Student: This site on archaemetzincin mixes exposed phenylalanines and a proline-containing loop with acidic and basic side chains. How can a small helical binder cover the greasy parts while satisfying the charges?

The target sequence is: MAGKIVIVPIGEVDGGILESLQDSIGKILEKEVCMGQALNPPDFAYNGRRKQYFSSAILLKLKEVEREIGDRVLGVVDFDLYVPSLNFVFGEADLENRVAIISLCRLRQEFYGLSEDMEQFKERVLKEGIHELGHTYGLGHCSNPLCVMHFSNRLLDTDIKKASLCPQCGKRFKQGRLSPD

The 70-residue starting binder is: QLSEKTKERFEKRSKAFEYEVKNLLENPERYRPQKEEDESMESLIARTLESIFKEFIEDMLDFLEEELAQ

Predicted starting complex, target first:
């Protein structure tokens, strides 16, 4: 299998969720997944008015993570993210540089004033992680609402879809893994 | 004369602003919401740039107001 997936926590991130994510991504994508050295977010990425971090600025830092050709980097943060023109994002991917980021905080029930649901949280984190990683393998958004590549800017959309690729996206993913780049 | 803390806040915010503009010009499709896929690239850049400038100006004015209130 060409290339591995490197999970990089940025700031304080719960180790239990990181281990769960590492195991599940490895099984679903059939890739070696390892933990990288934790980083801090760039100071300038924080927007005090929004109380959010500029996700594209964090991707810039992730592009510099040392890795082998064909590796992908998945940054994991537990603070809120934005890009200009949007109120927030769950994550962002950079196909060209093979890096992606996901944010945990909005995936928790507690963010919305509801009681904790650890299994739902783990499932949402997995779906978002695979979605952004899929972009780094050249997958676009899928019209099948049950496919993990279905566009999801609301938690209802995330909860409806599965953590797996539909057959069509899965075929494209496997073909992309065989390309030299 | 502005305090060193306020100068530092201006510098950080200016750096973020510069990168927001640079990233918009280099990667405008990252800013496209799903429902506006048939919006022209020119329109997307224009309205996003307006948002970037507006927030930048508001932040700088807030920093100055906080400095002067001390």
């Amino acid at each position: 299998m060409a290339g591995k997936i490197v999970i990089v926590p940025i700031g304080e991130v719960d180790g239990g969720i990181l281990e769960s994510l590492q195991d599940s991504i490895g099984k679903i994508l059939e890739k070696e997944v390892c933990m990288g050295q934790a980083l801090n977010p760039p100071d300038f990425a924080y927007n005090g008015r929004r109380k959010q971090y500029f996700s594209s600025a964090i991707l810039l830092k992730l592009k510099e993570v040392e890795r082998e050709i064909g590796d992908r980097v998945l940054g994991v943060v537990d603070f809120d993210l934005y890009v200009p023109s949007l109120n927030f994002v769950f994550g962002e991917a950079d196909l060209e540089n093979r890096v992606a980021i996901i944010s945990l905080c909005r995936l928790r029930q507690e963010f919305y004033g509801l009681s904790e649901d650890m299994e739902q949280f783990k499932e949402r984190v997995l779906k978002e992680g695979i979605h952004e990683l899929g972009h780094t393998y050249g997958l676009g958004h899928c019209s099948n609402p049950l496919c993990v590549m279905h566009f999801s800017n609301r938690l209802l959309d995330t909860d409806i879809k599965k953590a797996s690729l539909c057959p069509q996206c899965g075929k494209r993913f496997k073909q992309g893994r065989l390309s030299p780049d | 004369q502005l305090s060193e803390k306020t100068k530092e806040r201006f510098e950080k915010r200016s750096k973020a602003f510069e990168y927001e503009v640079k990233n918009l010009l280099e990667n405008p499709e990252r800013y496209r919401p799903q429902k506006e896929e048939d919006e022209s690239m020119e329109s997307l850049i224009a309205r996003t740039l307006e948002s970037i400038f507006k927030e930048f100006i508001e932040d700088m004015l807030d920093f100055l107001e906080e400095e002067l209130a001390q």

Tutor: We can compare each variant of the binder with the running best. All the structures and binding effects here are computed, so however reasonable they look, none is a measurement.

Student: What about Y19L, in helix 1? The tyrosine lies against target F44, F54, S56, A57 and L60, and hydrogen-bonds to the S56 backbone.

Tutor: The modelled interaction gets stronger, and Y19L is kept. Leucine gives up S56 but still meets the other four. This largely nonpolar patch may suit a compact hydrocarbon better than a phenol.

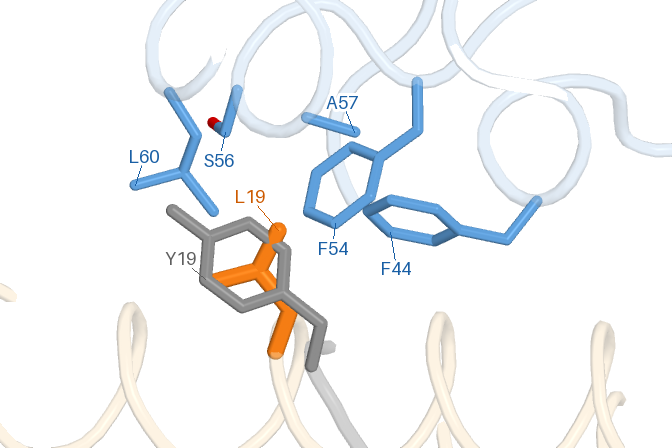
Y19L is shown with the old side chain gray, the new one orange, and target F44, F54, S56, A57 and L60 blue. In every panel, a dashed line is a polar contact in that particular model; only those that persist from model to model count as bonds in the text.

Student: And N23Y, a turn along? The asparagine hydrogen-bonds to target S56.

Tutor: It makes the modelled interaction much weaker and is dropped. No reliable bound arrangement emerges, so there are no contacts to explain why.

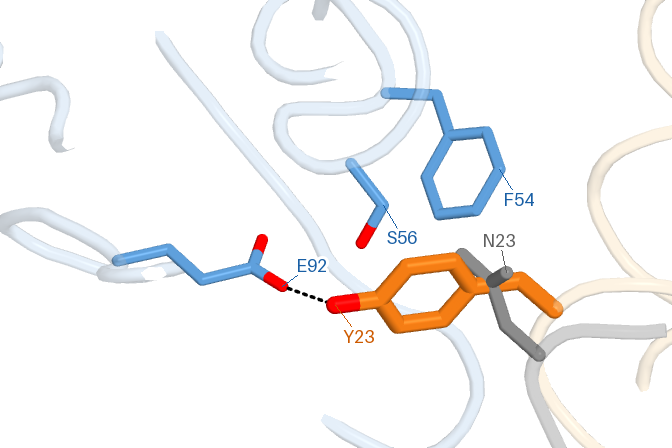
N23Y is shown near target F54, S56 and E92.

Student: Binder A16 only grazes target F44 and F54. What does A16L do?

Tutor: The modelled interaction becomes much stronger, making Y19L+A16L the running best. Leucine reaches target A45, N47 and F54, probably filling space that alanine leaves empty. Elsewhere, binder N23 settles against target F54 and S56, and binder Y31 gains a hydrogen bond to S56, while binder K12 loses its salt bridge to target D43.

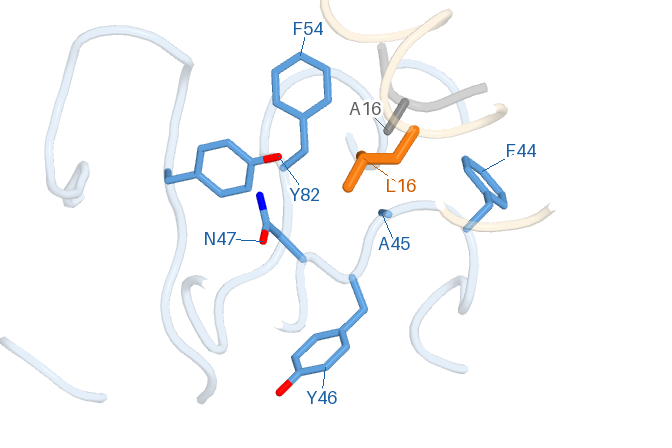
A16L is shown among target F44, A45, N47 and F54.

Student: So binder K12 now has no steady partner. What happens with K12L?

Tutor: The modelled interaction stays about the same, and the mutation is set aside. Leucine touches target D43 and F44, apparently adding little.

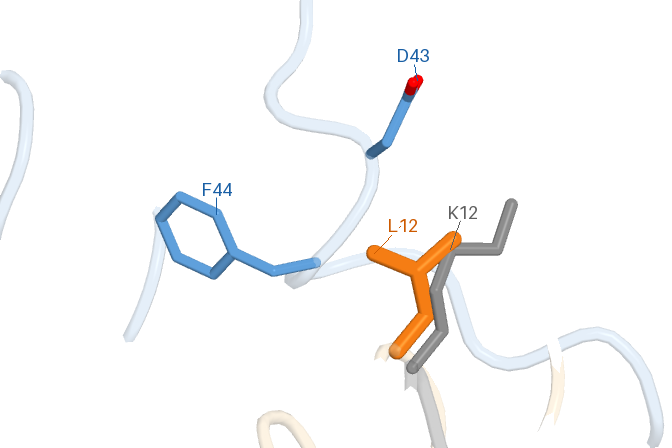
K12L is shown beside target D43 and F44.

Student: How about K12L+N23Y+K54Q? Of these binder residues, only N23 has steady contacts, with target F54 and S56.

Tutor: There is little change in the modelled interaction, so the running best stands. Binder L12 meets target D43 and F44, the tyrosine adds target V83 and P84, and binder Q54 stays free. Losses may offset this, including binder R30's salt bridge to target E92 and binder Y31's hydrogen bond to target S56.

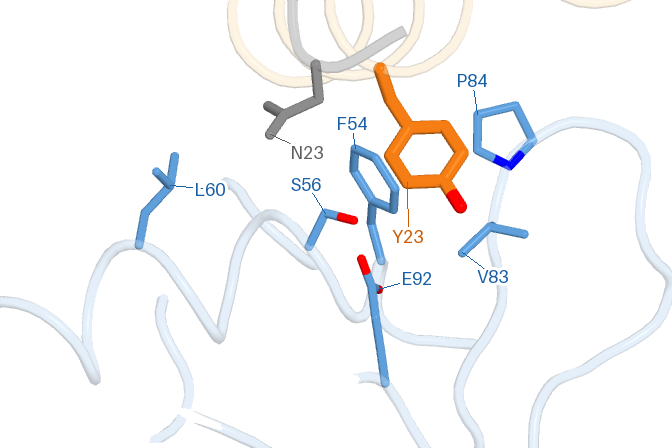
N23Y is shown with target F54, S56, V83 and P84.

Student: Binder L16 rests on target A45, N47 and F54. What about L16W?

Tutor: The modelled interaction gets far weaker, and leucine stays. The variant cannot be placed with confidence; the indole is probably too bulky for this space.

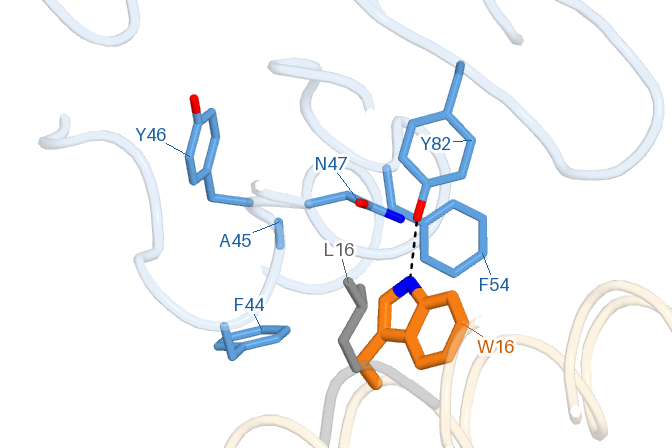
L16W is shown among target F44, A45, N47 and F54.

Student: What if N23Y alone goes onto Y19L+A16L, where the asparagine touches target F54 and S56?

Tutor: The modelled interaction is essentially unchanged, and the mutation is not kept. Tyrosine adds target L60, but binder Y31 loses target S56 and V83. N23Y is costly before A16L, so perhaps that leucine anchors the helix enough to tolerate it.

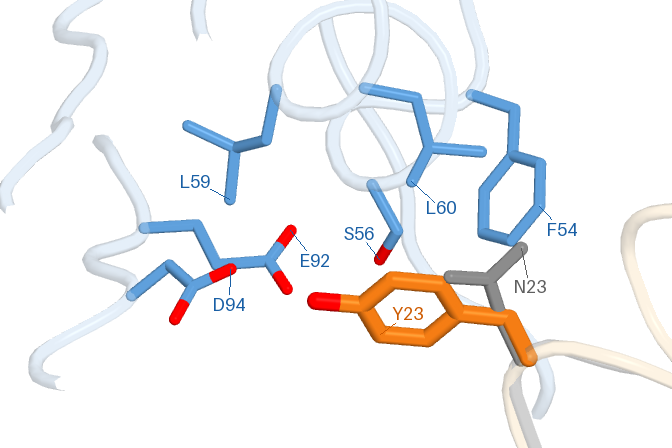
N23Y is shown with target F54, S56 and L60.

Student: In helix 3, binder T48 sits against target P84 and S85. Does T48I matter?

Tutor: The modelled interaction holds about level, so the running best is unchanged. Isoleucine touches only S85, and binder P33 loses target L86. Extra hydrophobicity alone seems to buy nothing here.

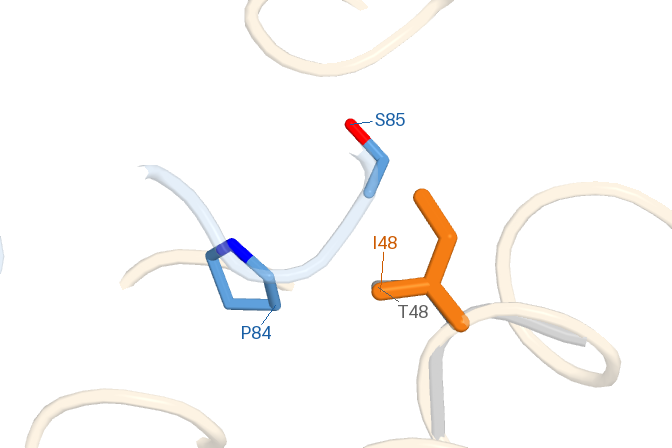
T48I is shown beside target P84 and S85.

Student: And N23Y+L24V+D38G? Binder N23 contacts target F54 and S56, while binder L24 and the loop residue D38 have no steady partners.

Tutor: Again the modelled interaction hardly moves, and none is kept. Tyrosine retains both contacts, valine reaches target P84, and glycine stays unengaged. Binder R30's salt bridge to target E92 and binder Y31's hydrogen bond disappear, possibly cancelling any gain.

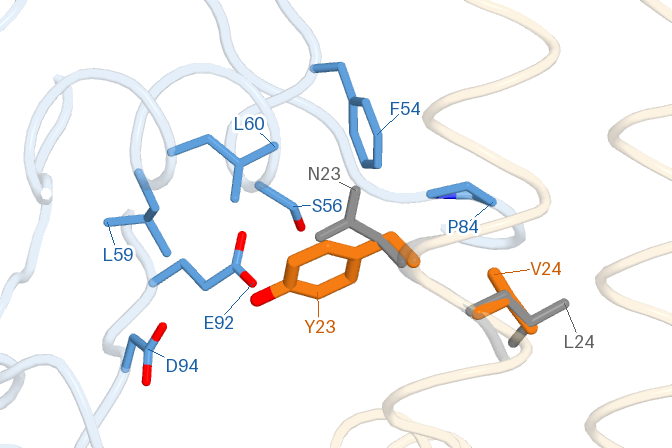
N23Y+L24V is shown with target F54, S56 and P84.

Student: What about R13K+E20D+R30P? Binder R13 brushes target N47. Binder E20 lies on target F54 and P84 and hydrogen-bonds to Y82, and binder R30 pairs with target E92 and D94.

Tutor: The modelled interaction is much weaker, with no dependable pose, and the variant is discarded. Aspartate may be too short to reach Y82, while proline removes a positive charge and may distort helix 2. No single mutation can be blamed.

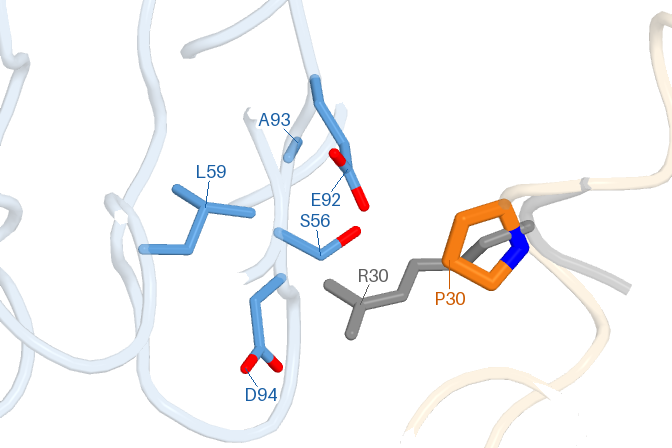
R30P is laid onto the earlier design's pose, near target E92 and D94.

Student: And R30Y+E58W+D59Q? Besides R30's salt bridges, this involves binder E58 and D59, which both pair with target R49.

Tutor: It leaves the modelled interaction far weaker and is rejected. Tyrosine only skims target E92, tryptophan leans on R49, and glutamine grazes target N47, G48 and R49. Losing charge pairs in both regions is the likely cause, though their shares cannot be separated.

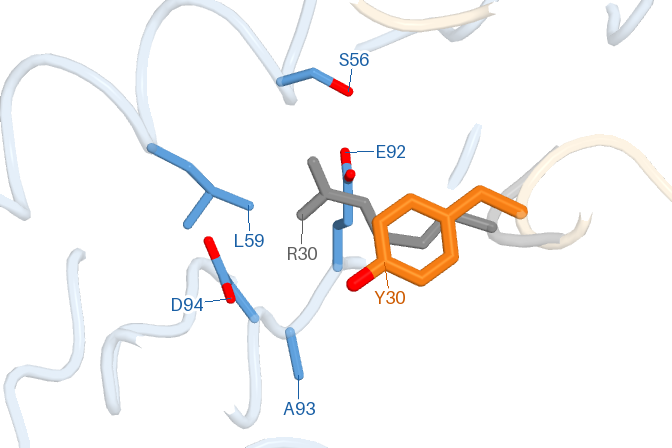
R30Y is shown near target S56, E92 and D94.

Student: What of L16V+E20Y+Q34G? Binder L16 touches target A45, N47 and F54; E20 touches target F54, Y82 and P84; and Q34 touches target F151.

Tutor: The modelled interaction gets much weaker, so the running best remains. The binder shifts: valine meets target F44, F54, S56 and A57, and tyrosine meets F54, V83 and P84 while hydrogen-bonding to S85. Glycine scarcely reaches target F151 and N153. Binder L19 loses target F44 and F54, suggesting that the new contacts come at the expense of a better fit.

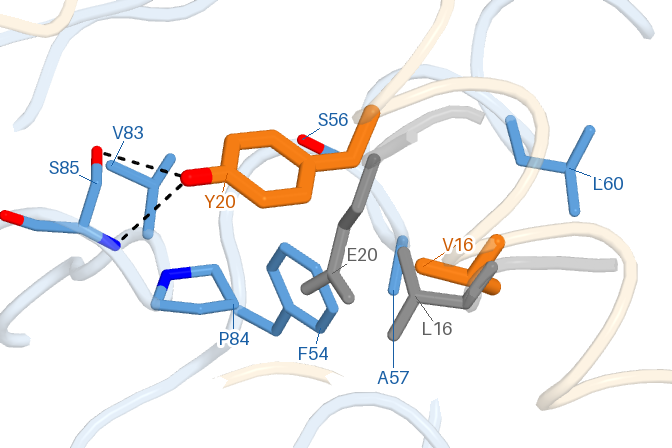
L16V+E20Y is shown with the old binder laid onto the new pose, near target F54, S56, P84 and S85.

Student: How does K12L+T48I+L61K fare? Binder T48 touches target P84 and S85; the other two have no steady contacts.

Tutor: The modelled interaction gets stronger, and all three join the running best. Binder L12 meets target D43, isoleucine covers P84 and S85, and binder K61 has no steady partner. Binder Q34 now hydrogen-bonds to the target P84 backbone and touches L86. K12L and T48I are each neutral alone, so L61K or the combination may be responsible; the contacts do not settle which.

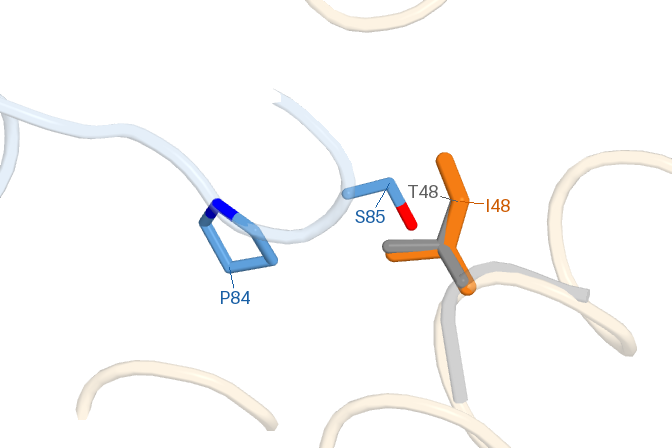
T48I is shown with target P84 and S85.

Student: On this background binder N23 touches only target F54. What does N23Y do here?

Tutor: The modelled interaction is about as strong as before, so asparagine stays. Tyrosine adds target S56, V83 and P84, but binder Q34 loses its new contacts and binder R30 its salt bridge to target D94. It looks like another even trade.

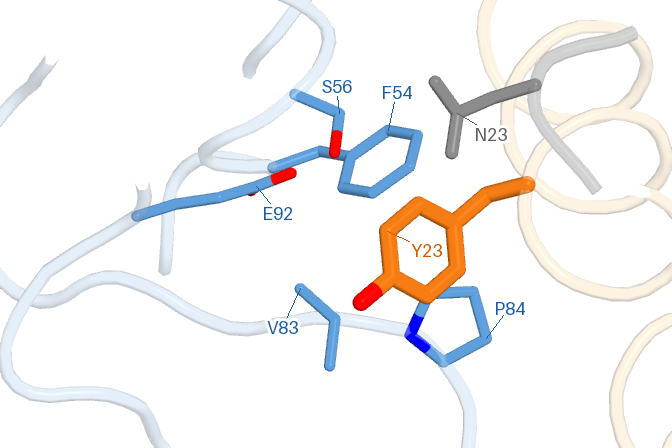
N23Y is shown near target F54, S56, V83 and P84.

Student: And Q34I+I52L+D62Y? Binder Q34 holds the target P84 backbone and L86, I52 rests on P84, and D62 pairs with target R49.

Tutor: A much weaker modelled interaction results, and the variant is dropped. Isoleucine touches target S85 and L86, leucine still meets P84, and tyrosine finds no steady partner. The lost hydrogen bond and salt bridge are plausible causes, but neither is isolated.

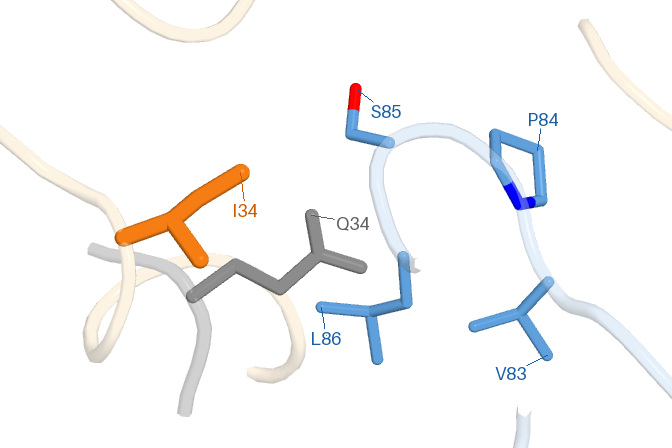
Q34I is shown beside target V83, P84, S85 and L86.

Student: Which design is best overall?

Tutor: It is K12L+A16L+Y19L+T48I+L61K, with a confidently predicted interface and a much stronger modelled interaction than the start.

Its sequence is: QLSEKTKERFELRSKLFELEVKNLLENPERYRPQKEEDESMESLIARILESIFKEFIEDMKDFLEEELAQ

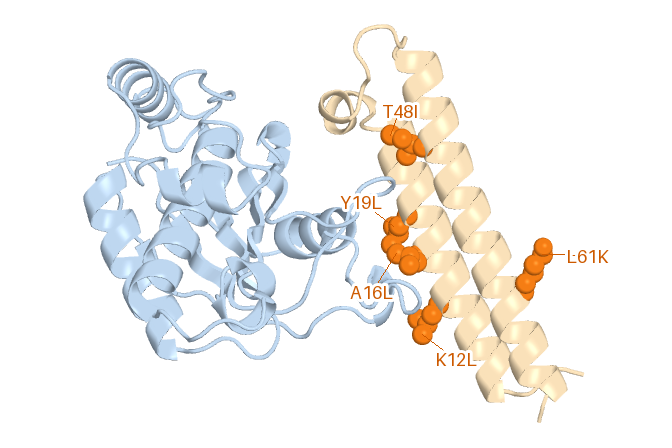
The whole final complex is shown with the target pale blue, the binder pale orange, and side chains that differ from the start as orange spheres.

Student: So what does this target want from a binder?

Tutor: Most clearly, the predictions favor medium-sized aliphatic side chains around target F44 and F54, with leucine at binder positions 16 and 19. Binder I48 and I52 cover target P84, although I48, like L12 and K61, is supported only as part of a combination.

The predictions also favor keeping polar partners: binder E20 for target Y82, binder Q34 for the target P84 backbone, binder R30 for the acidic patch at target D94, and binder E55, E58, D59 and D62 for target R49 and R50. That evidence comes from contacts and combined mutations, so each residue's share is uncertain.

They disfavor tryptophan at binder position 16 and variants that swap salt bridges for uncharged side chains. Tyrosine at position 23 is neutral at best, even when it touches more of the target.